User: Which surface of the target does this nanobody cover?

Model: It covers a mostly helical face of an Actinomycetota acyl carrier protein, plus the N-terminal loop. Every structure and binding effect described here is computed rather than measured.

User: The target sequence is: MSAAPMTPDQVLAVVQSAVATVLELDPDSVGRETRFRADLQADSLALVEIVEIVEETLAPLARSGFHIDDEDLDALTTVGEAVDYAVSRL

The starting nanobody, numbered sequentially rather than by an antibody scheme, is: EVQLQASGGGFVQPGGSLRLSCAASGATSDVILKGWFRQAPGKEREFVSAIIWGAGVTHYYADSVKGRFTISRDNSKNTVYLQMNSLRAEDTATYYCAWVVPSGRGGASAYWGQGTQVTVSS

Structure prediction before any mutation:
């Protein structure tokens, strides 16, 4: 028994909420093209904190759980890349 | 700390309707997700529906309930609803609500309510 596939817009909402929470930003200011480091000036601790929120939020929605591999984080430059990664793992 | 109370369950015939409520108490200003889950005897808990907060608000439904169930909210009462129409025997379960709330700066916590029983039988 599985949930319906999440759309990219639904996953984007989770990422926006996580980013807004950790960086104390308006979620409206975070789009797919936004770069975590260059635009949001997120340091490594902030990125870990964002990932933890995304994992905890998506885990109960995923059929078999959800985890973001640490090795994949370094390749995710933009919010949109993170969204597409998460969608592919759900 | 958030405390959740799910209510509105009951007995209903196939094709009937029920509306579940999940009321929250405790201090919370930032919620990422509010959702409904269900568990039938002998089965694993499964996702039903959620509201997700980002730049806008999105709604998410399990395929098995899409078109029959509608999730909604009343922010003034800190309450989330699940309107369940066209109920079927397979909807029989204990329904739980859950909120995902940021825990400090990093991570998030899921808070779960007590279940409310929904029984669909002739």
């Amino acid at each position: 028994m599985s949930a319906a596939p999440m759309t990219p817009d639904q996953v984007l909402a989770v990422v926006q909420s996580a980013v807004a929470t950790v960086l104390e930003l308006d979620p409206d200011s975070v789009g797919r093209e936004t770069r975590f480091r260059a635009d949001l000036q997120a340091d490594s601790l902030a990125l870990v904190e964002i990932v933890e929120i995304v994992e905890e939020t998506l885990a109960p929605l995923a059929r078999s759980g959800f985890h973001i591999d640490d090795e994949d984080l370094d390749a995710l430059t933009t919010v949109g890349e993170a969204v597409d990664y998460a969608v592919s793992r759900l | 700390e958030v405390q959740l109370q799910a209510s509105g369950g009951g007995f209903v015939q196939p094709g009937g309707s029920l509306r579940l409520s999940c009321a929250a108490s405790g201090a919370t200003s930032d919620v990422i997700l509010k959702g409904w889950f269900r568990q039938a005897p002998g089965k694993e808990r499964e996702f039903v529906s959620a509201i997700i907060w980002g730049a806008g608000v999105t709604h998410y439904y399990a395929d098995s309930v899409k078109g029959r169930f509608t999730i909604s909210r009343d922010n003034s009462k800190n309450t989330v609803y699940l309107q369940m129409n066209s109920l079927r025997a397979e909807d029989t379960a204990t329904y739980y609500c859950a909120w995902v709330v940021p825990s400090g700066r990093g991570g998030a916590s899921a808070y779960w309510g007590q279940g409310t029983q929904v029984t669909v039988s002739s």

In the binder, take Ala55 to Leu in CDR2 and Arg105 to Thr in CDR3. Ala55 touches target Asp28 and hydrogen-bonds through its backbone to Gln16; Arg105 forms a salt bridge with target Glu49. Upgrade or downgrade?

Model: A large predicted downgrade, with no reliable pose. Crowding at 55 or the missing salt bridge could be responsible.

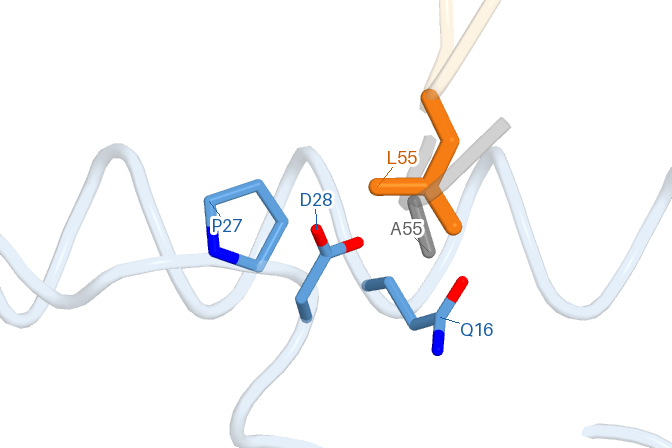
Binder Ala55 to Leu near target Gln16 and Asp28, with the old side chain gray, the new one orange and target residues blue. Throughout, dashed lines are the polar contacts of just the one model drawn; the text counts only contacts that most of the models share.

User: Binder Trp53 makes a backbone hydrogen bond to target Ser17. Is Trp53 to Arg, with Ala55 to Gly, expected to enhance or reduce affinity?

Model: It is expected to reduce it greatly. Arg53 adds hydrogen bonds to target Ser17 and Thr21, but the pose shifts and binder His59 loses its bond to target Gln10. The displacement may cost more than the new bonds return.

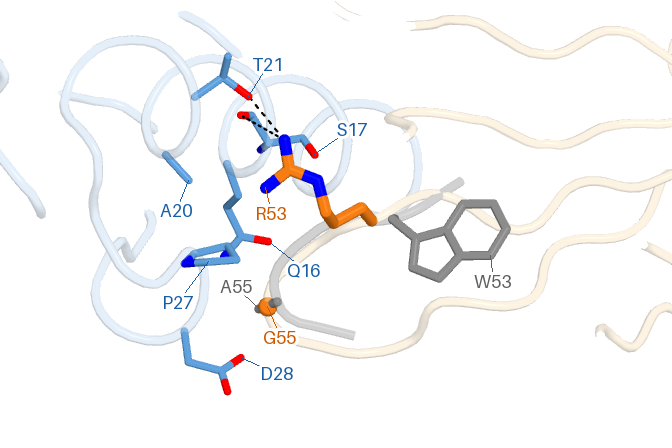
Binder Trp53 to Arg and Ala55 to Gly near target Gln16, Ser17 and Thr21.

User: Binder Ile52 rests against target Ala13 and Val14. Does Ile52 to Lys, with Arg105 to Phe, improve binding, or is it a liability?

Model: It's a serious predicted liability, leaving no dependable pose. A charge probably suits that nonpolar patch poorly, and phenylalanine cannot keep the salt bridge.

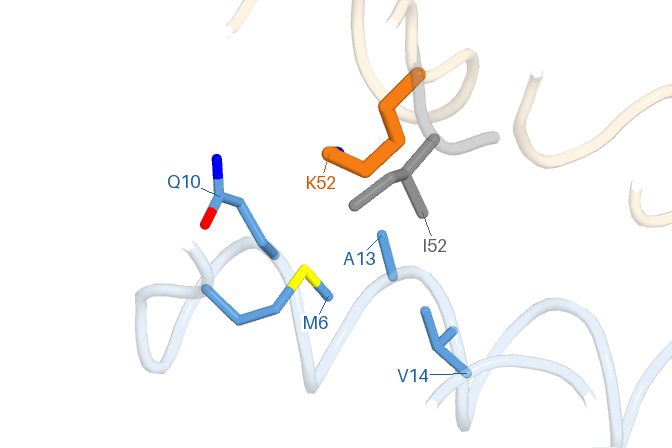
Binder Ile52 to Lys near target Ala13 and Val14.

User: In CDR1, Ile32 touches target Ser17 and Thr57. Would Ile32 to Phe, with Ala55 to Asp, bind better or worse than the working design?

Model: Far worse, by prediction, with no clear placement. The ring may be too bulky, or Asp55 may repel target Asp28.

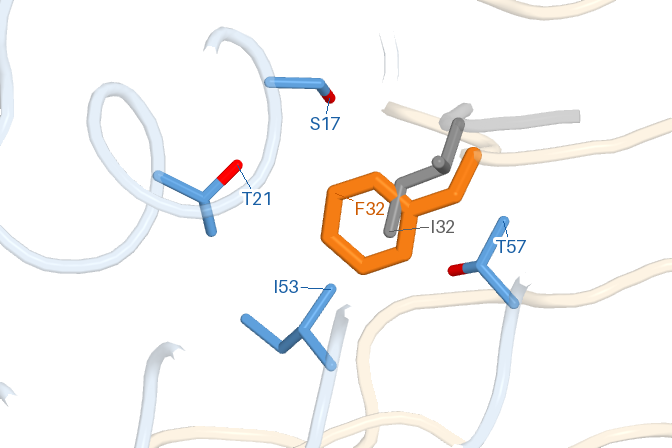
Binder Ile32 to Phe near target Ser17 and Thr57.

User: Binder Gly106 only grazes target Glu49, Glu52 and Ile53. Claim: Gly106 to Tyr, with Ile52 to Val, leaves binding about equal. True or false?

Model: False; predicted binding is far worse, and the pose uncertain. Tyrosine may crowd the interface, or valine may underfill isoleucine's place.

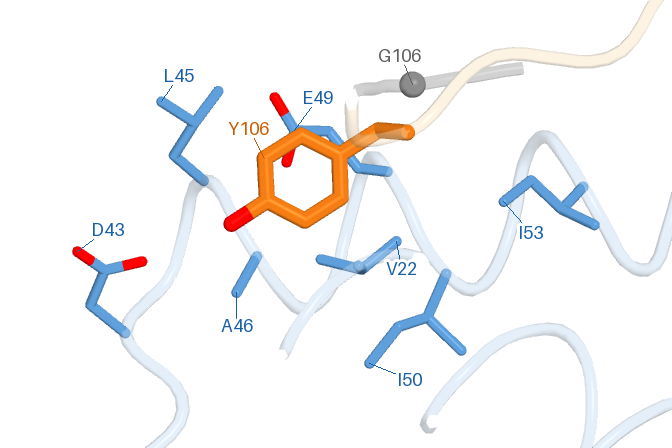
Binder Gly106 to Tyr, overlaid on the earlier pose, near target Glu49 and Ile53.

User: Binder Pro102 lies against target Thr21. Is Pro102 to Asn, with Gly106 to Ser, an upgrade or a downgrade?

Model: A steep computed downgrade, without a convincing pose. Proline and glycine both shape loops, so CDR3 may lose its conformation.

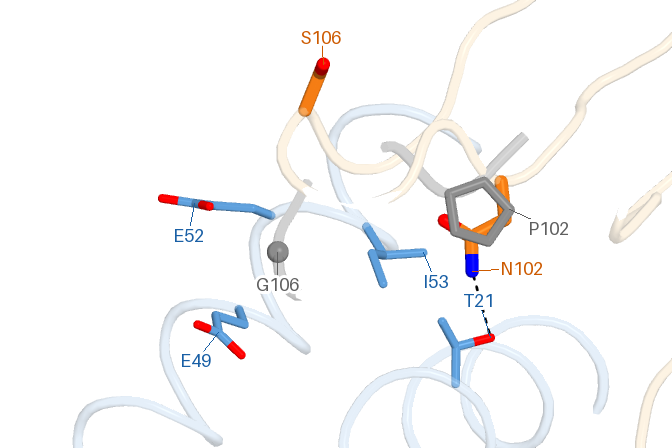
Binder Pro102 to Asn and Gly106 to Ser near target Thr21 and Glu49.

User: Should Ile52 to Tyr and Trp53 to Ser, where the binder meets target Ala13, Val14 and Ser17, enhance or reduce affinity?

Model: A sharp reduction is expected, and no trustworthy pose emerges. Adding one ring and removing its neighbor plausibly distorts CDR2.

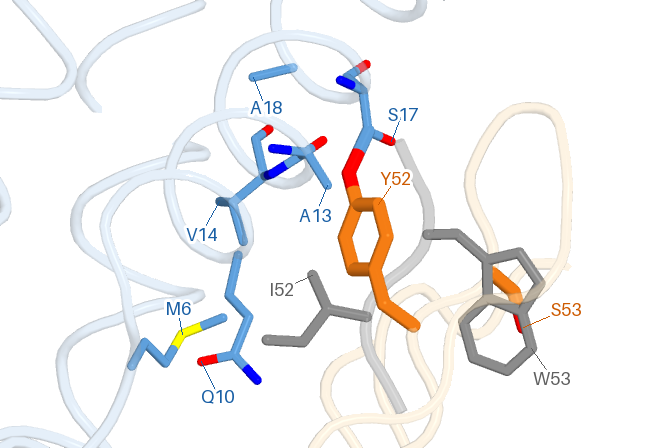
Binder Ile52 to Tyr and Trp53 to Ser near target Ala13, Val14 and Ser17.

User: Binder Gly107 skims target Glu49, Glu52 and Ile53. Would Gly107 to Ser, with Ile52 to Leu, bind better or worse?

Model: Worse, as modelled. Leu52 meets target Gln10 instead of Ala13 and Val14, while Ser107 makes little contact. Binder Ala108 gains a backbone bond to target Glu56, but isoleucine's shape may matter more.

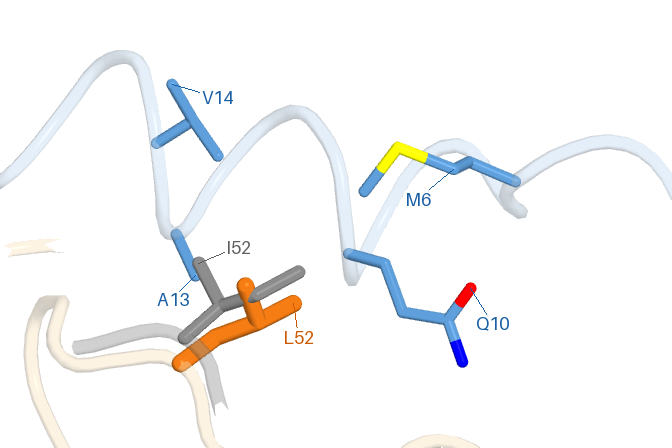
Binder Ile52 to Leu near target Gln10, Ala13 and Val14.

User: Binder Thr58 brushes target Asp9, Gln10 and Ala13, and binder Val100 touches target Thr57. Claim: Thr58 to Val with Val100 to Ile binds about equally. True or false?

Model: False; this mutant is predicted to bind better and becomes the working design. Val58 settles against target Gln10, Ile100 keeps its contact, and binder Ala108 gains a backbone bond to target Glu56. Better nonpolar packing is a likely reason.

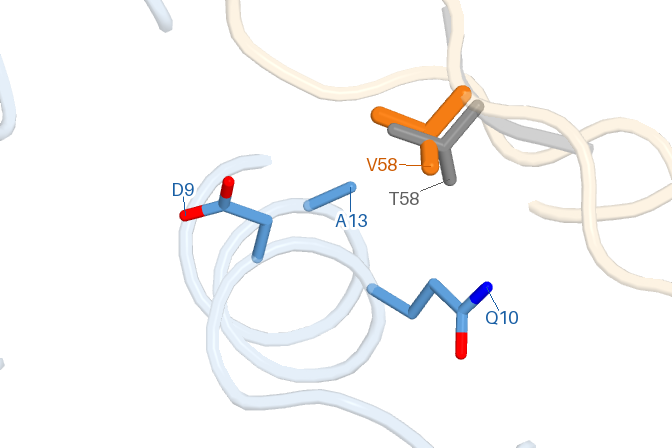
Binder Thr58 to Val near target Gln10 and Ala13.

User: Binder Ala55 sits by target Gln16 and Asp28, while binder Gly104 has no steady partner. Is Ala55 to Gly, with Gly104 to Ser, an upgrade or a downgrade?

Model: A predicted upgrade, and both replacements carry forward. Gly55 keeps the backbone bond to target Gln16 but leaves Asp28, and Ser104 finds no steady partner. The contacts don't explain the gain.

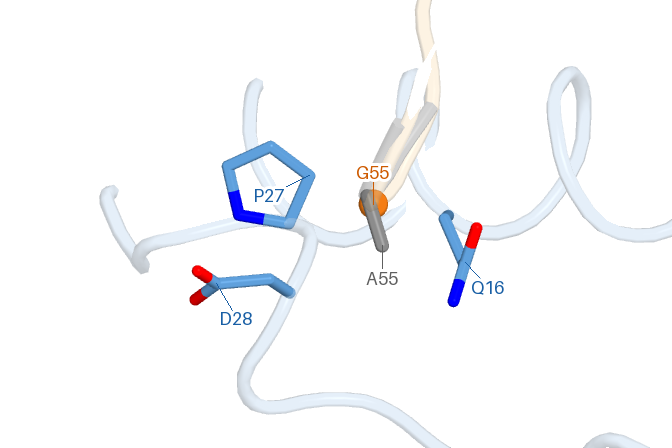
Binder Ala55 to Gly near target Gln16 and Asp28.

User: In CDR1, Leu33 now leans on target Leu61. Is Leu33 to Asp expected to enhance or reduce affinity?

Model: It is expected to reduce it severely, with no settled pose. Burying a carboxylate against leucine is probably too costly.

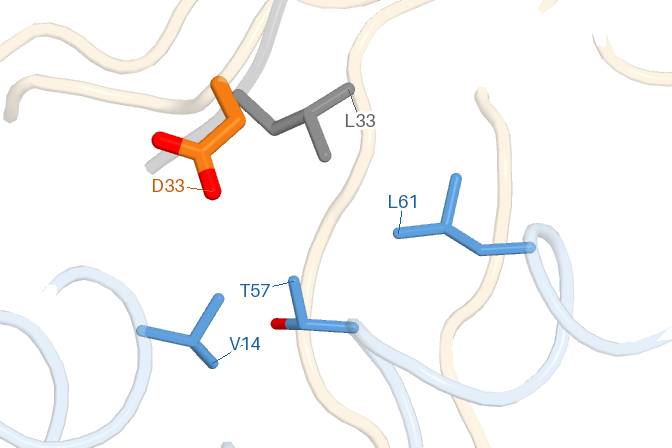
Binder Leu33 to Asp, overlaid on the earlier pose, near target Thr57 and Leu61.

User: Binder Val58 now contacts target Gln10 and Ala13. Does reverting Val58 to Thr help, or is it a liability?

Model: It's a predicted liability. Thr58 keeps target Gln10 but loses Ala13. The two side chains are similar in shape, so this lone replacement suggests a preference for methyl over hydroxyl.

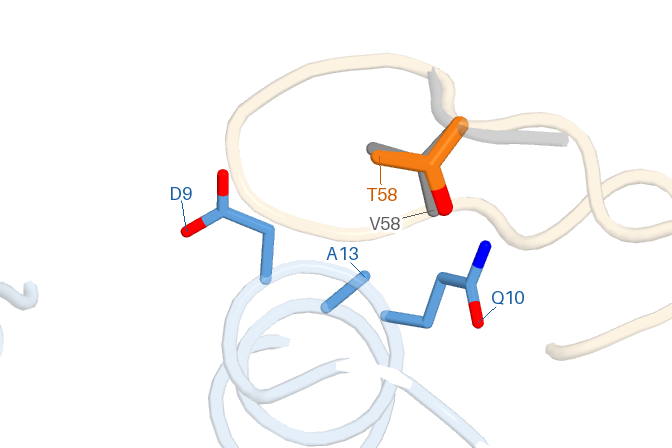
Binder Val58 to Thr near target Gln10 and Ala13.

User: Binder Gly107 hardly reaches target Glu52, Ile53 and Glu56. Would Gly107 to His, with Val58 to Asn, bind better or worse?

Model: Worse, by prediction, although His107 hydrogen-bonds to target Glu56 and binder Arg105 regains its salt bridge. Asn58 loses target Gln10, and binder Ala108 loses its packing against target Glu56. Polarity at 58 may again contribute.

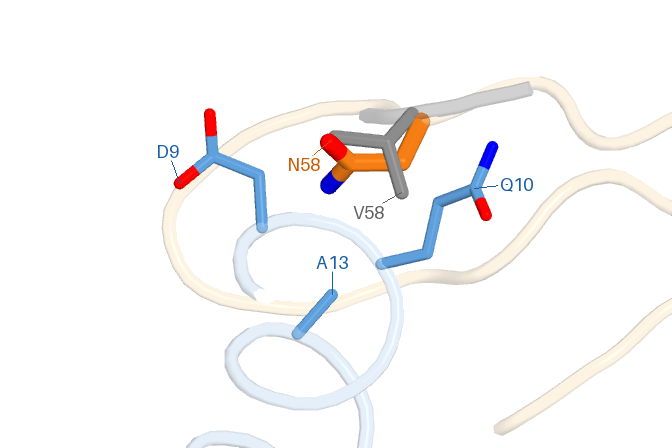
Binder Val58 to Asn near target Gln10 and Ala13.

User: Claim: Leu33 to Val, at the contact with target Leu61, leaves binding about equal. True or false?

Model: False; computed binding improves, making this the working design. Val33 keeps that contact. Binder Ile32 reaches target Val14 as binder Ile52 leaves it, binder Trp53 regains its bond to target Ser17, and binder Pro102 meets target Ile53. The shorter side chain may let the loops seat closer.

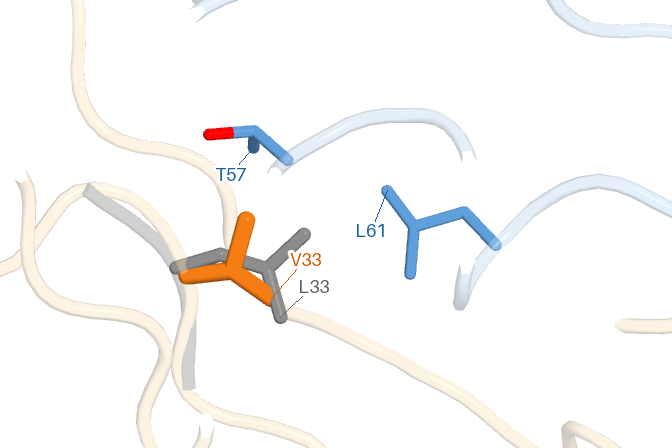
Binder Leu33 to Val near target Thr57 and Leu61.

User: Binder Ile32 now touches target Val14, Ser17 and Thr57. Is Ile32 to Thr an upgrade or a downgrade?

Model: Neither; it's a predicted sideways move, so Ile32 stays. Thr32 hydrogen-bonds to target Ser17, perhaps offsetting lost packing and the loss of binder Trp53's bond there.

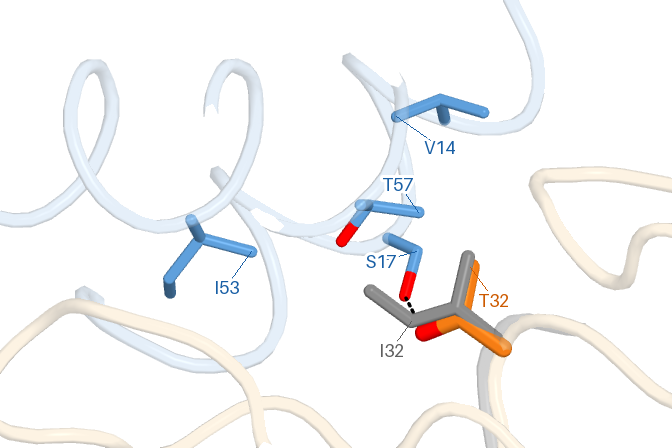
Binder Ile32 to Thr near target Val14, Ser17 and Thr57.

User: Binder Gly55 bonds to target Gln16, and binder Ser104 grazes target Thr21 and Glu49. Does Gly55 to His, with Ser104 to Gly, improve binding, or is it a liability?

Model: It's a major predicted liability. His55 adds a hydrogen bond to target Asp28, but binder Ile32 and Pro102 lose target Val14 and Ile53, respectively. Bulk at 55 may unseat the loops, though losing serine could also matter.

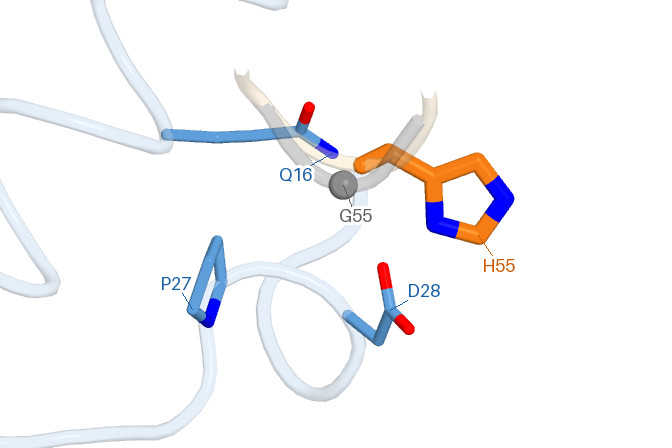
Binder Gly55 to His near target Gln16 and Asp28.

User: Binder Ile52 now rests on target Gln10 and Ala13. Would Ile52 to Gly bind better or worse?

Model: Far worse, as modelled, with no credible pose. Removing the side chain probably leaves a cavity.

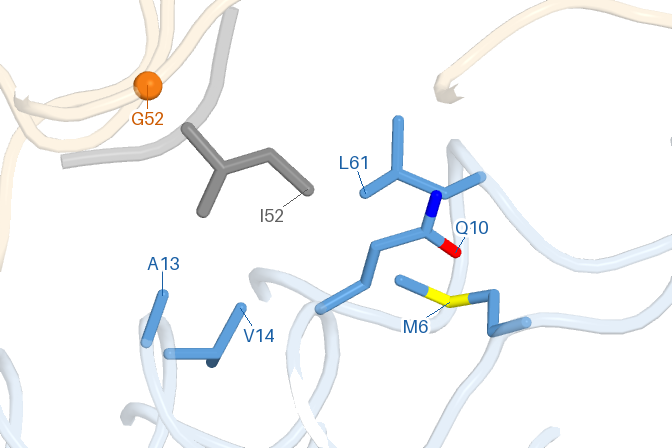
Binder Ile52 to Gly, overlaid on the earlier pose, near target Gln10 and Ala13.

User: Binder Gly54 lightly brushes target Ala13, Gln16, Ser17 and Pro27. Claim: Gly54 to Ala binds about equally. True or false?

Model: False; predicted binding is far worse, and the placement unresolved. There may be no room for a methyl group, or the turn may need glycine's backbone angles.

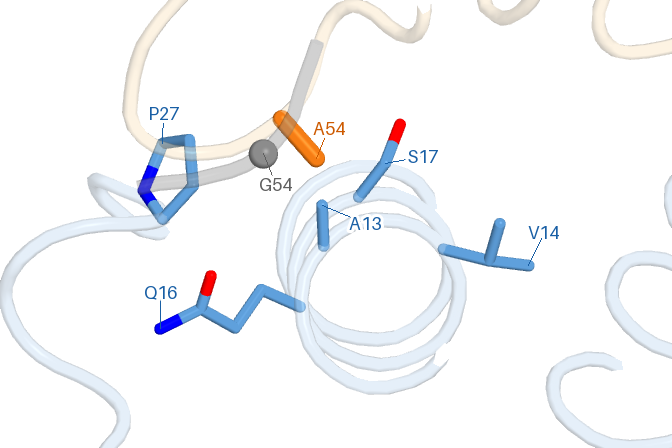
Binder Gly54 to Ala near target Ala13, Gln16 and Ser17.

User: Which design comes out best?

Model: The one carrying Leu33 to Val, Ala55 to Gly, Thr58 to Val, Val100 to Ile and Gly104 to Ser. It is predicted to bind far better than the start, with a confidently modelled interface.

Its sequence is: EVQLQASGGGFVQPGGSLRLSCAASGATSDVIVKGWFRQAPGKEREFVSAIIWGGGVVHYYADSVKGRFTISRDNSKNTVYLQMNSLRAEDTATYYCAWIVPSSRGGASAYWGQGTQVTVSS

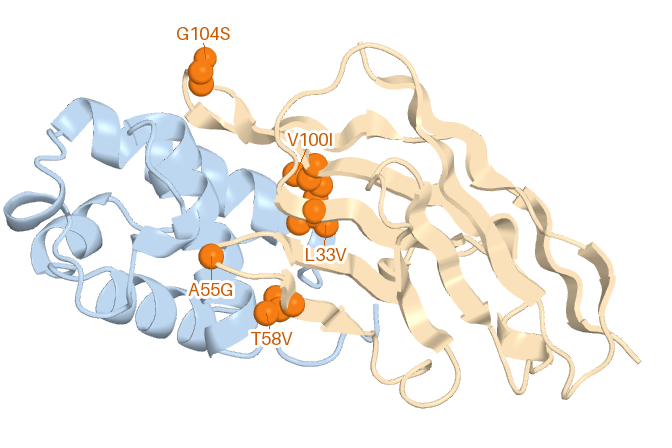
The final complex, with the target pale blue, the binder pale orange and changed side chains as orange spheres.

User: What does this target want from a binder?

Model: The predictions favor compact, branched nonpolar side chains: binder Ile52 and Val58 on the patch around target Gln10 and Ala13, and binder Val33 on target Leu61. Binder Ile100 and Pro102 extend the packing to target Thr57 and Ile53, though neither is tested alone. Binder position 32 accepts isoleucine or threonine.

They also favor a close-fitting CDR2, with glycines at 54 and 55 and backbone hydrogen bonds to target Gln10, Gln16 and Ser17. Framework Tyr60 and Asp63, never varied, hold the target's N-terminal loop.

In the binder, they disfavor aspartate at 33, polar residues at 58, replacing Ile52 and enlarging Gly54. Bulk at 55 also looks unfavorable, though only paired replacements test it. Extra hydrogen bonds bring no predicted gain in the mutants that sacrifice the surrounding fit.